# Designing a minibinder for a Maf-like protein from Mucorales

An exposed beta strand poses two chemical problems at once. Its backbone wants hydrogen-bond partners in the right register, while the nonpolar side chains beside it need covering without burying nearby charges. The site on this Maf-like protein from Mucorales combines such a strand with a partly hydrophobic helical surface, and the binder has 71 residues with which to meet both. All structures and outcomes here are computed, so they forecast binding and do not measure it.

Target sequence: MKAKEIFERCEIDPDLPNADIVIGADTIVVKDEQILEKPRDKEHAQYMLNQLNGSTHYVLTSVQIVYKQKDGKIEKTGFVEKTNVTFSKLDDEIINAYINSGEPFDKAGGYGIQGEASLLIESIEGDYWNVVGLPKNRLFQELKRIANVCV

Starting binder: QRLSGNFPPGMRFVIRRLDEDTLELYAASDRDRERYRFRVADLNDPSKASEIMQGSYEIGLADALRRRARQ

Modelled complex:
Amino acid sequence: MKAKEIFERCEIDPDLPNADIVIGADTIVVKDEQILEKPRDKEHAQYMLNQLNGSTHYVLTSVQIVYKQKDGKIEKTGFVEKTNVTFSKLDDEIINAYINSGEPFDKAGGYGIQGEASLLIESIEGDYWNVVGLPKNRLFQELKRIANVCV
Amino acid sequence: QRLSGNFPPGMRFVIRRLDEDTLELYAASDRDRERYRFRVADLNDPSKASEIMQGSYEIGLADALRRRARQ
């Protein structure tokens, strides 16, 4: 359900000139069947981070790849990568300090693993780069396969 | 808006085949000047493949940020 919805949201611009392979990726954060977008304001950020606090949620990245085969046909493939993320049990002071840093407000789920939120995250299960927004390992496997068949 | 789950906008990058052995990776936007040229065989070299994937991430992120700035 969520994976299908995310795959449909991933857009690739077909008008890119001189490209033989076009890659697009979109990432969402999911907790308890709900997609967590970016916080609207400080109070919303507090609510969202409290939902993640001391618990496990997951991140999904939908990747679409459009490429030209050697016979000139256009092929479309894709995948959805899932990574589980576990937050430490944090007190309100740490959560508020993170919110006051400003980092949450342009990030899905209200956090970014490459920033100060690395101090909030206890562990992950899966591809770290998926949480960053581009699942490198699986994308590498796809690109390796595609590079041998494209024009 | 609520159908888009990605902030910043999603990452995009493109690859062009220059000849049978050579590929070139660059951003989707016309304003990106960074390009990574590599050989198909480089995908079988862990060190070079790692550089290609890191370059993909950096180019894709820069493109996403520029698209956001234009909106």
């Amino acid at each position: 359900m969520k994976a299908k919805e995310i795959f449909e949201r991933c857009e690739i611009d077909p008008d890119l000139p001189n490209a033989d392979i076009v890659i697009g990726a979109d990432t969402i954060v999911v907790k308890d069947e709900q997609i967590l977008e970016k916080p609207r304001d400080k109070e919303h950020a507090q609510y969202m981070l409290n939902q993640l606090n001391g618990s496990t949620h997951y991140v999904l990245t939908s990747v679409q790849i459009v490429y030209k085969q050697k016979d000139g046909k256009i092929e479309k493939t894709g995948f959805v990568e899932k990574t589980n993320v576990t937050f430490s049990k944090l007190d309100d002071e740490i959560i508020n300090a993170y919110i006051n840093s400003g980092e949450p407000f342009d990030k899905a789920g209200g956090y970014g693993i490459q920033g100060e939120a690395s101090l909030l995250i206890e562990s992950i299960e899966g591809d770290y780069w998926n949480v960053v927004g581009l699942p490198k390992n699986r994308l590498f496997q796809e690109l390796k396969r595609i590079a041998n068949v494209c024009v | 808006q609520r159908l888009s789950g990605n902030f910043p906008p999603g990452m995009r990058f493109v690859i062009r085949r220059l000849d049978e052995d050579t590929l070139e990776l660059y951003a989707a936007s016309d304003r990106d000047r960074e390009r990574y040229r590599f050989r198909v065989a480089d995908l079988n070299d862990p060190s070079k493949a790692s550089e290609i994937m890191q370059g993909s991430y950096e180019i894709g992120l820069a493109d996403a940020l520029r698209r956001r700035a234009r909106q």

In the starting model, the binder's first strand pairs with the target backbone through M11, F13 and I15, and binder R17 holds the end of that pairing. Binder L43, A49, M53 and Y57 cover the neighboring surface, around target L134, L139 and F140. Each round edits the current lead, initially this starting design, and is compared with it.

## Round 1: R2->W

With R2->W, predicted affinity is essentially unchanged. The arginine, in the binder's N-terminal loop, has no lasting contact with the target. Tryptophan only grazes target R9, and the binder settles somewhat differently. A large ring probably needs a surface to bury itself against to be useful. The edit is not kept.

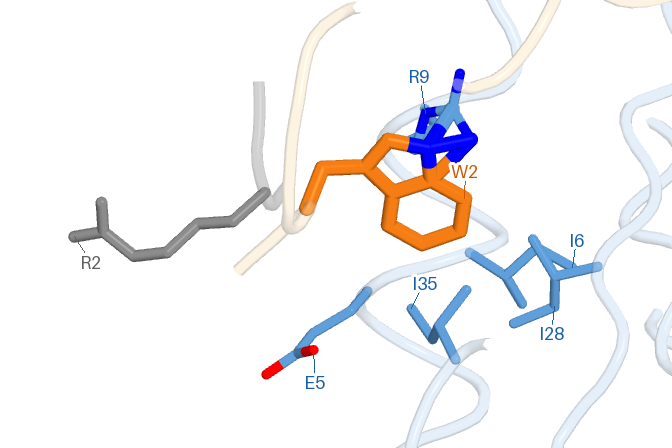
R2->W near target R9, with the old binder overlaid on the new pose; in the close-ups, old side chains are gray, new ones orange and target residues blue. Throughout, dashed lines are the polar contacts of just the one model drawn; the discussion ignores those that don't recur across predictions.

## Round 2: L3->H

L3->H leaves predicted affinity about where it was. Neither leucine nor the more polar histidine engages the target consistently from this loop position, so there is apparently little to gain or lose. The current lead stays.

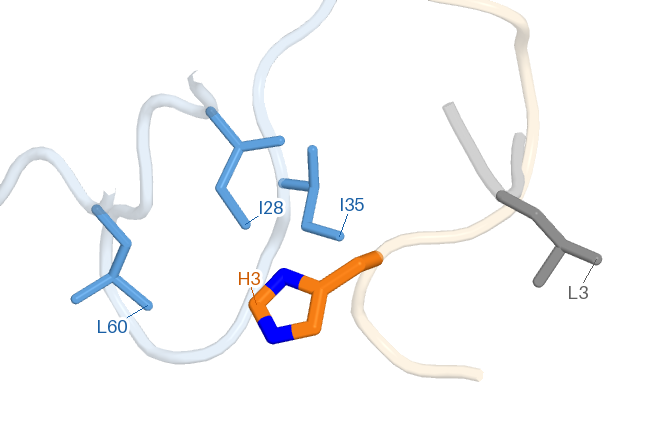
L3->H with target I28, I35 and L60, the old binder overlaid on the new pose.

## Round 3: N6->H, R12->Q, R68->K

Together, N6->H, R12->Q and R68->K make no real difference to predicted affinity. Loop position 6 stays free of the target, and glutamine at strand position 12 skims target I23 and G24 much as arginine does. In the second helix, R68's salt bridge to target D106 gives way to a lysine near the like-charged target K38. That looks unfavorable, so either the bridge matters little or the other edits offset its loss. None is retained.

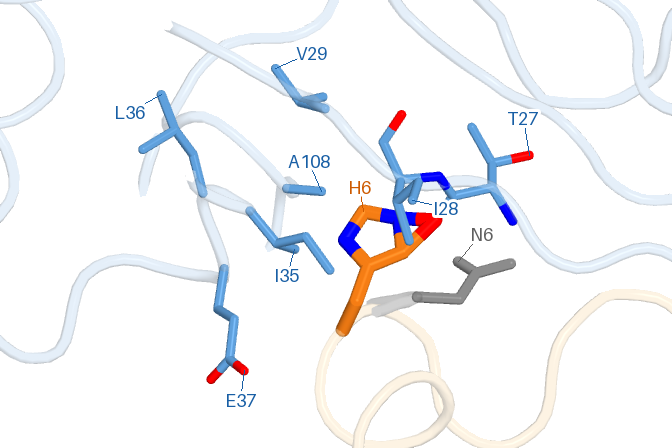
N6->H with nearby target residues including T27, E37 and A108.

## Round 4: R17->N, L23->I, A49->I

Predicted affinity is far lower after R17->N, L23->I and A49->I, and the complex has no reliable modelled arrangement. In the current lead, R17 hydrogen-bonds through its backbone to target D20, reaches the backbone of target A147 and V151, and lies against V151. L23, in the second strand, just reaches target A147, while helical A49 sits against target F140. Asparagine may be too short, or either isoleucine may fit poorly, but the causes cannot be separated here. All are discarded.

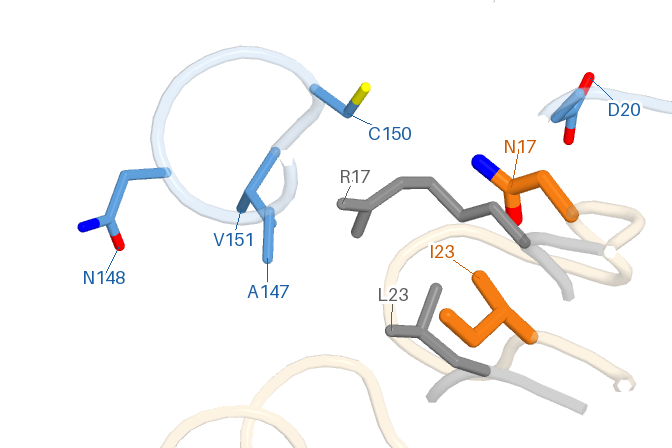
R17->N and L23->I with target D20, A147 and V151.

## Round 5: R2->K

R2->K gives much the same predicted affinity. Lysine preserves the positive charge and, like arginine, finds no stable partner on the target. Binder R12 gains a contact with target I12, to no evident benefit. Position 2 seems tolerant, and the current lead keeps its arginine.

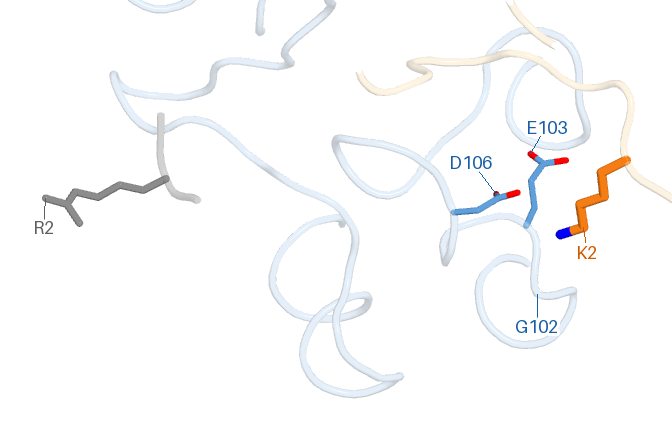
R2->K with target G102, E103 and D106, the old binder overlaid on the new pose.

## Round 6: L3->Q

Predicted affinity holds steady with L3->Q. Glutamine, like leucine and histidine, forms no persistent target contact, which suggests that this loop position lies outside the working interface. Leucine stays.

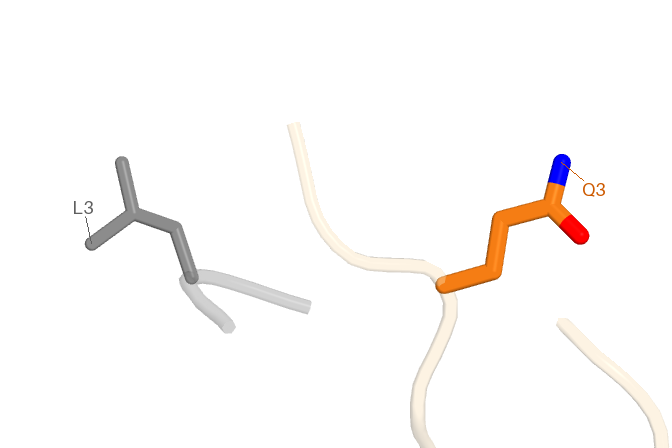
L3->Q, with the old binder overlaid on the new pose and no target residue near enough to draw.

## Round 7: R2->A, R12->K, Y57->M

The combination of R2->A, R12->K and Y57->M lowers predicted affinity. Position 2 still meets nothing, and K12 stays at the fringe of the interface, near target I12, I23 and G24. The clearest change is in the second helix. Y57 rests against target W129, V132 and L134 and hydrogen-bonds to target Q114. Methionine keeps the nonpolar contacts and adds target K136, but loses the hydrogen bond and the rigid ring. That makes it the likeliest cause, although it is not tested alone. The set is dropped.

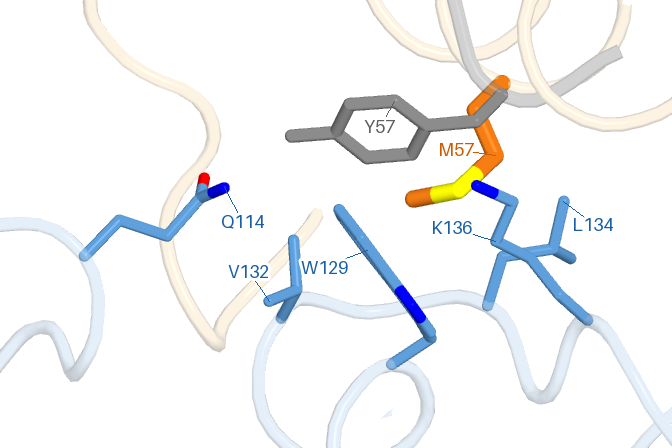
Y57->M among target Q114, W129, V132, L134 and K136.

## Round 8: Y26->G

Y26->G raises predicted affinity. The tyrosine, in the binder's second strand, only brushes target P17, N18 and A19, and glycine makes no steady contact there. The contacts alone do not explain the gain, especially as glycine usually favors strands poorly. Possibly the ring crowds this part of the target, and removing it lets the neighboring strand seat better. This design becomes the current lead.

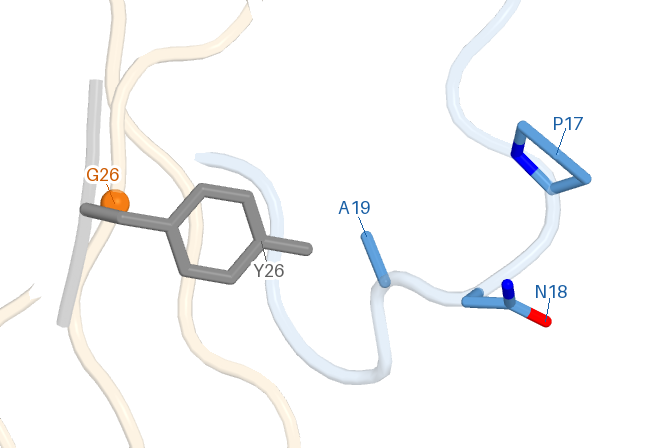
Y26->G beside target P17, N18 and A19.

## Round 9: G10->P, L43->F, L65->Y

Predicted affinity is higher with G10->P, L43->F and L65->Y. Proline turns glycine's glancing approach to target A25 and D26 into a firmer contact with D26, and may stiffen the loop entering the first strand. In the first helix, phenylalanine keeps leucine's contacts with target F140 and K144 and extends to L143 and A147, plausibly covering that nonpolar surface better. Helical position 65 stays clear of the target with either residue.

Elsewhere, binder P8 now meets target G133 and binder M11 meets target L134, while binder F7 leaves target T27. No single edit can be credited, and all three go into the current lead.

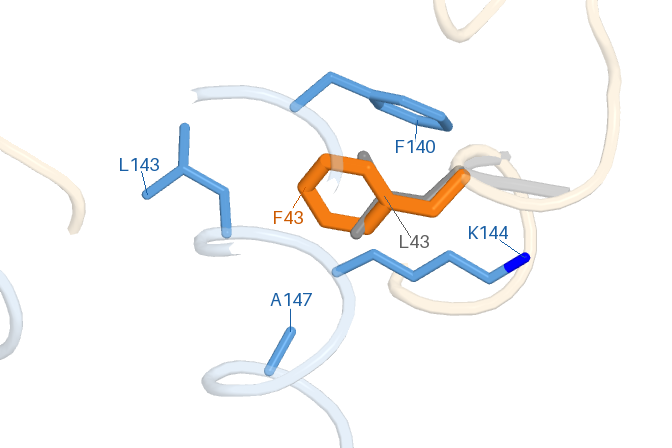
L43->F against target F140, L143, K144 and A147.

## Round 10: F7->L, F43->V, M53->I

F7->L, F43->V and M53->I bring a steep fall in predicted affinity. In the binder's loop, F7 lies against target K107, A108 and G112, whereas leucine ends up by target R9 and E37 in a rearranged complex. Valine at 43 scarcely reaches the helix that phenylalanine covers, and isoleucine at 53 keeps target K136, L139 and F140 but loses L143.

Binder P8, F13 and I15 also lose contacts, and new hydrogen bonds from binder N6 to target K38 do not compensate. Every replacement is hydrophobic, so reach and shape probably matter here. The current lead is unchanged.

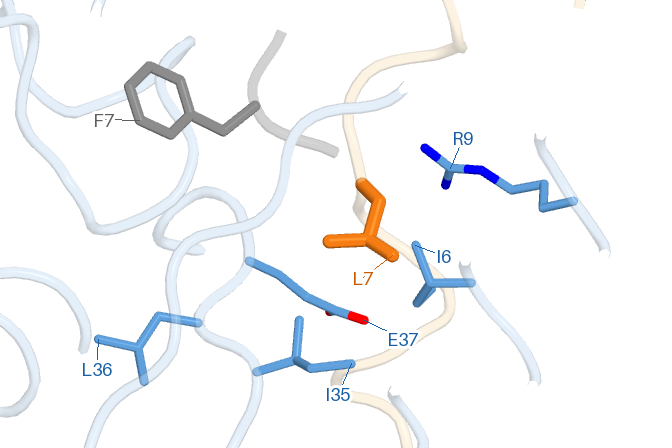
F7->L near target R9 and E37, with the old binder overlaid on the new pose.

## Round 11: R12->Y, Q54->I, S56->L

After R12->Y, Q54->I and S56->L, predicted affinity is lower. Tyrosine adds a hydrogen bond to the backbone of target E11 and sits on G24, where arginine makes only light contact. In the second helix, L56 reaches target L139, whereas serine merely skirts L134, but I54 cannot reproduce glutamine's hydrogen bond to target K136.

The binder also moves. Its N6 bonds to the backbone of target Y111, while its P8 and M11 leave target G133 and its F13 leaves L139. The new contacts seem to come at the expense of established ones, and the edits are set aside.

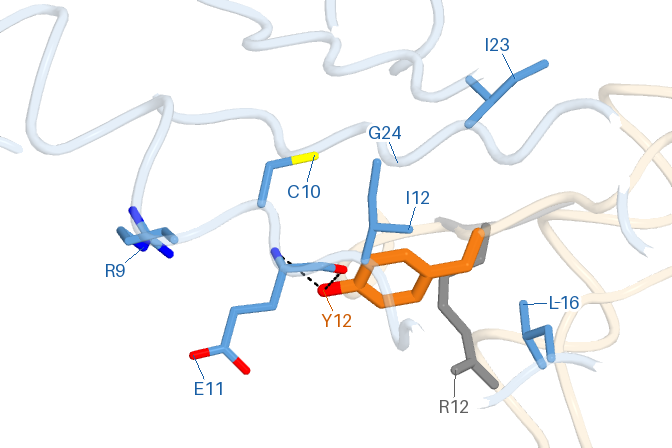
R12->Y with target residues including E11, I23 and G24.

## Round 12: P8->A, G26->Y, S56->V

Predicted affinity is much lower for P8->A, G26->Y and S56->V. Alanine gives up proline's contact with target G133, and binder M11 loses it too as the complex readjusts. The restored tyrosine again brushes target P17 and A19, while V56 only skims target L134 and L139. Undoing round 8 probably contributes, but a looser loop, or a beta-branched valine in a helix, could do so as well. None is carried forward.

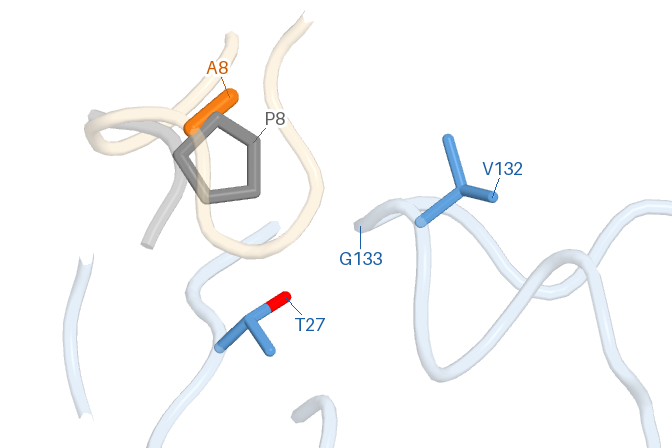
P8->A with target T27, V132 and G133.

## Round 13: G5->A, P8->A, V14->A

G5->A, P8->A and V14->A lower predicted affinity. The new methyl at loop position 5 finds target V132 and G133, but A8 again loses proline's hold on G133. In the first strand, V14 fits against target A19 and V22, which the shorter alanine hardly reaches.

In the altered pose, binder N6 replaces F7 against target A108, binder R12 meets target I12, and binder M11 leaves target G133 and L134. Lost packing at either 8 or 14 could account for the result. The current lead stands.

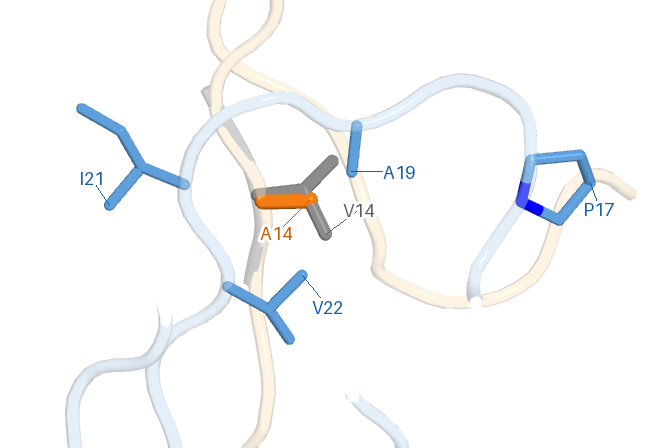
V14->A beside target A19, I21 and V22.

## Round 14: V14->Q

On its own, V14->Q gives lower predicted affinity. Glutamine retains target A19 but loses V22. The binder repositions, with its P8 moving from target G133 to K38, its R68 also meeting K38, and its Y57 hydrogen-bonding to target Q114. Those gains are not enough. Valine is branched, nonpolar and well suited to strands, which probably fits this spot better than either a flexible amide or a small alanine. It stays.

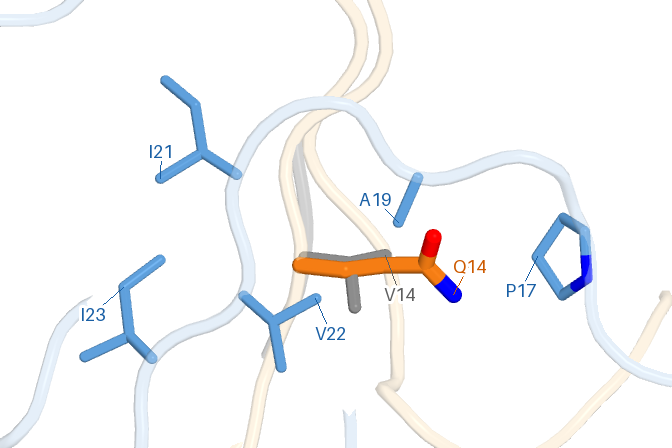
V14->Q beside target A19, I21, V22 and I23.

## Round 15: R17->H, R31->E, V40->E

With R17->H, R31->E and V40->E, predicted affinity drops sharply, and no dependable bound structure emerges. In the current lead, R17 ties the end of the first strand to target D20 and V151. Loop residue R31 lightly contacts target N18, and helical V40 grazes target A147 and N148. Histidine lacks arginine's reach, and the glutamates add negative charge to a binder that approaches target D20. As in round 4, losing R17 is suspect but not isolated. The edits are rejected.

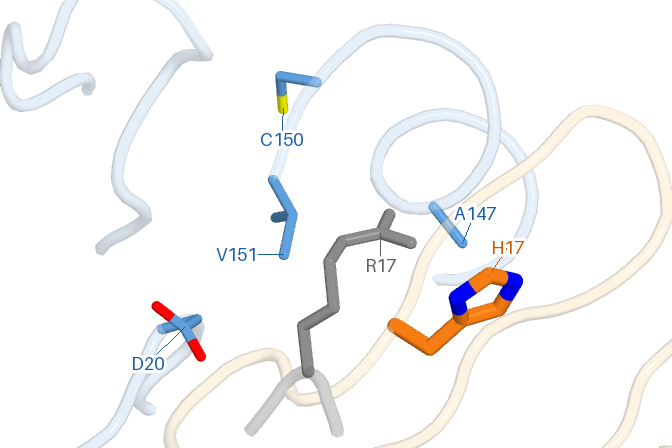
R17->H with target D20, A147, C150 and V151, the variant overlaid on the earlier design's pose.

## Round 16: L23->I

L23->I alone makes predicted affinity far lower. Leucine has only a marginal contact with target A147, and isoleucine loses it, which hardly explains so large an effect. However, binder P8 also loses target G133, binder F13 loses L139, and binder F43 loses K144. L23 may support the binder's own core, where moving a branch closer to the backbone could displace several interface residues. The same edit could therefore explain much of round 4. Leucine is retained.

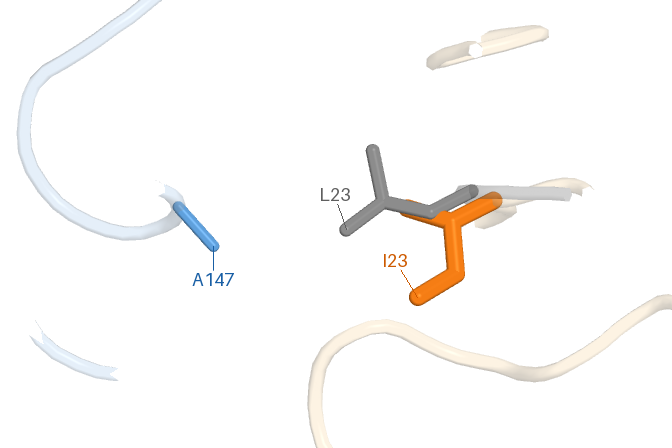
L23->I near target A147.

## Round 17: M11->I, F13->L, R31->Q

Predicted affinity is lower with M11->I, F13->L and R31->Q. Both strand positions keep their backbone hydrogen bonds, to target A25 and I23 respectively, but their side chains cover less. I11 keeps target L134 and loses G133, while L13 keeps I23 and loses L139. Binder I15 also loses its side-chain contact with target I23, and Q31 gives up arginine's faint contact with target N18. Strand pairing apparently needs the longer side chains to fill the space beside it. These edits are not adopted.

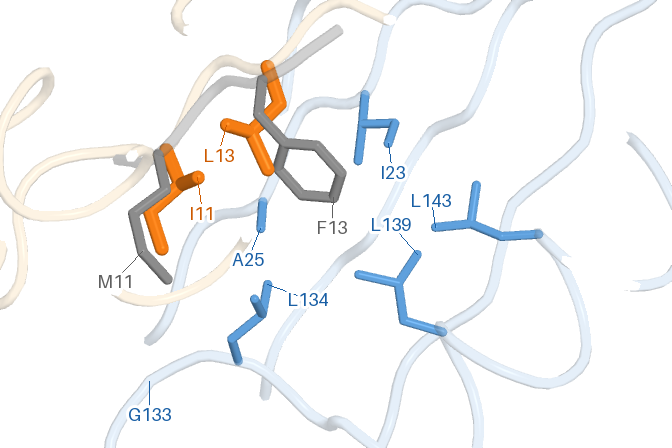
M11->I and F13->L with target I23, A25, G133, L134, L139 and L143.

## The best design and what the target wants

The best design is the one from round 9, carrying G10->P, Y26->G, L43->F and L65->Y. Its predicted affinity is far higher than that of the starting binder, and its interface is modelled with confidence.

Final binder: QRLSGNFPPPMRFVIRRLDEDTLELGAASDRDRERYRFRVADFNDPSKASEIMQGSYEIGLADAYRRRARQ

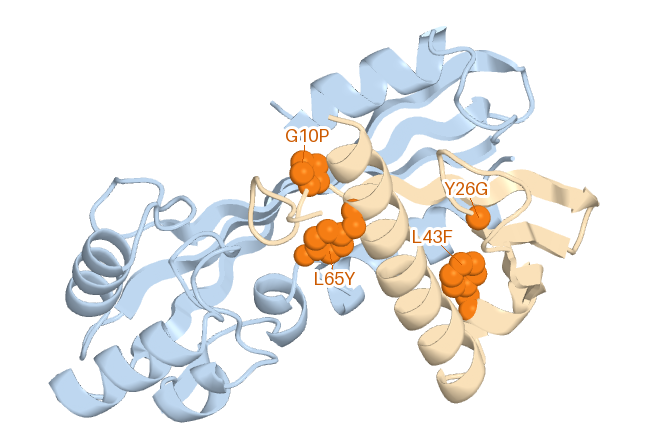
The whole final complex, with the target pale blue, the binder pale orange and side chains that differ from the start shown as orange spheres.

The predictions favor a binder strand paired with target D20, I21, I23 and A25, with nonpolar side chains of the right shape: methionine at 11, phenylalanine at 13, valine at 14 and isoleucine at 15. A long arginine at 17 caps it against target V151. In the preceding loop, the favored design has F7 against target K107, A108 and G112, P8 against G133, and P10 against D26.

On the binder's helices, the models favor aromatic F43, small A49 and flexible M53 over the patch around target F140, with Y57 on target V132 and L134. Polar N44 and Q54 hydrogen-bond to target K144 and K136. Most of these preferences rest on contacts and grouped edits. The firmest evidence comes from single edits, which favor valine over glutamine at 14, leucine over isoleucine at 23, and glycine over tyrosine at 26.

Binder positions 2 and 3 appear to offer little. The predictions argue against shortening the main hydrophobic side chains, restoring bulk at 26, disturbing L23, or accepting new peripheral contacts that pull the binder away from target G133 and L139.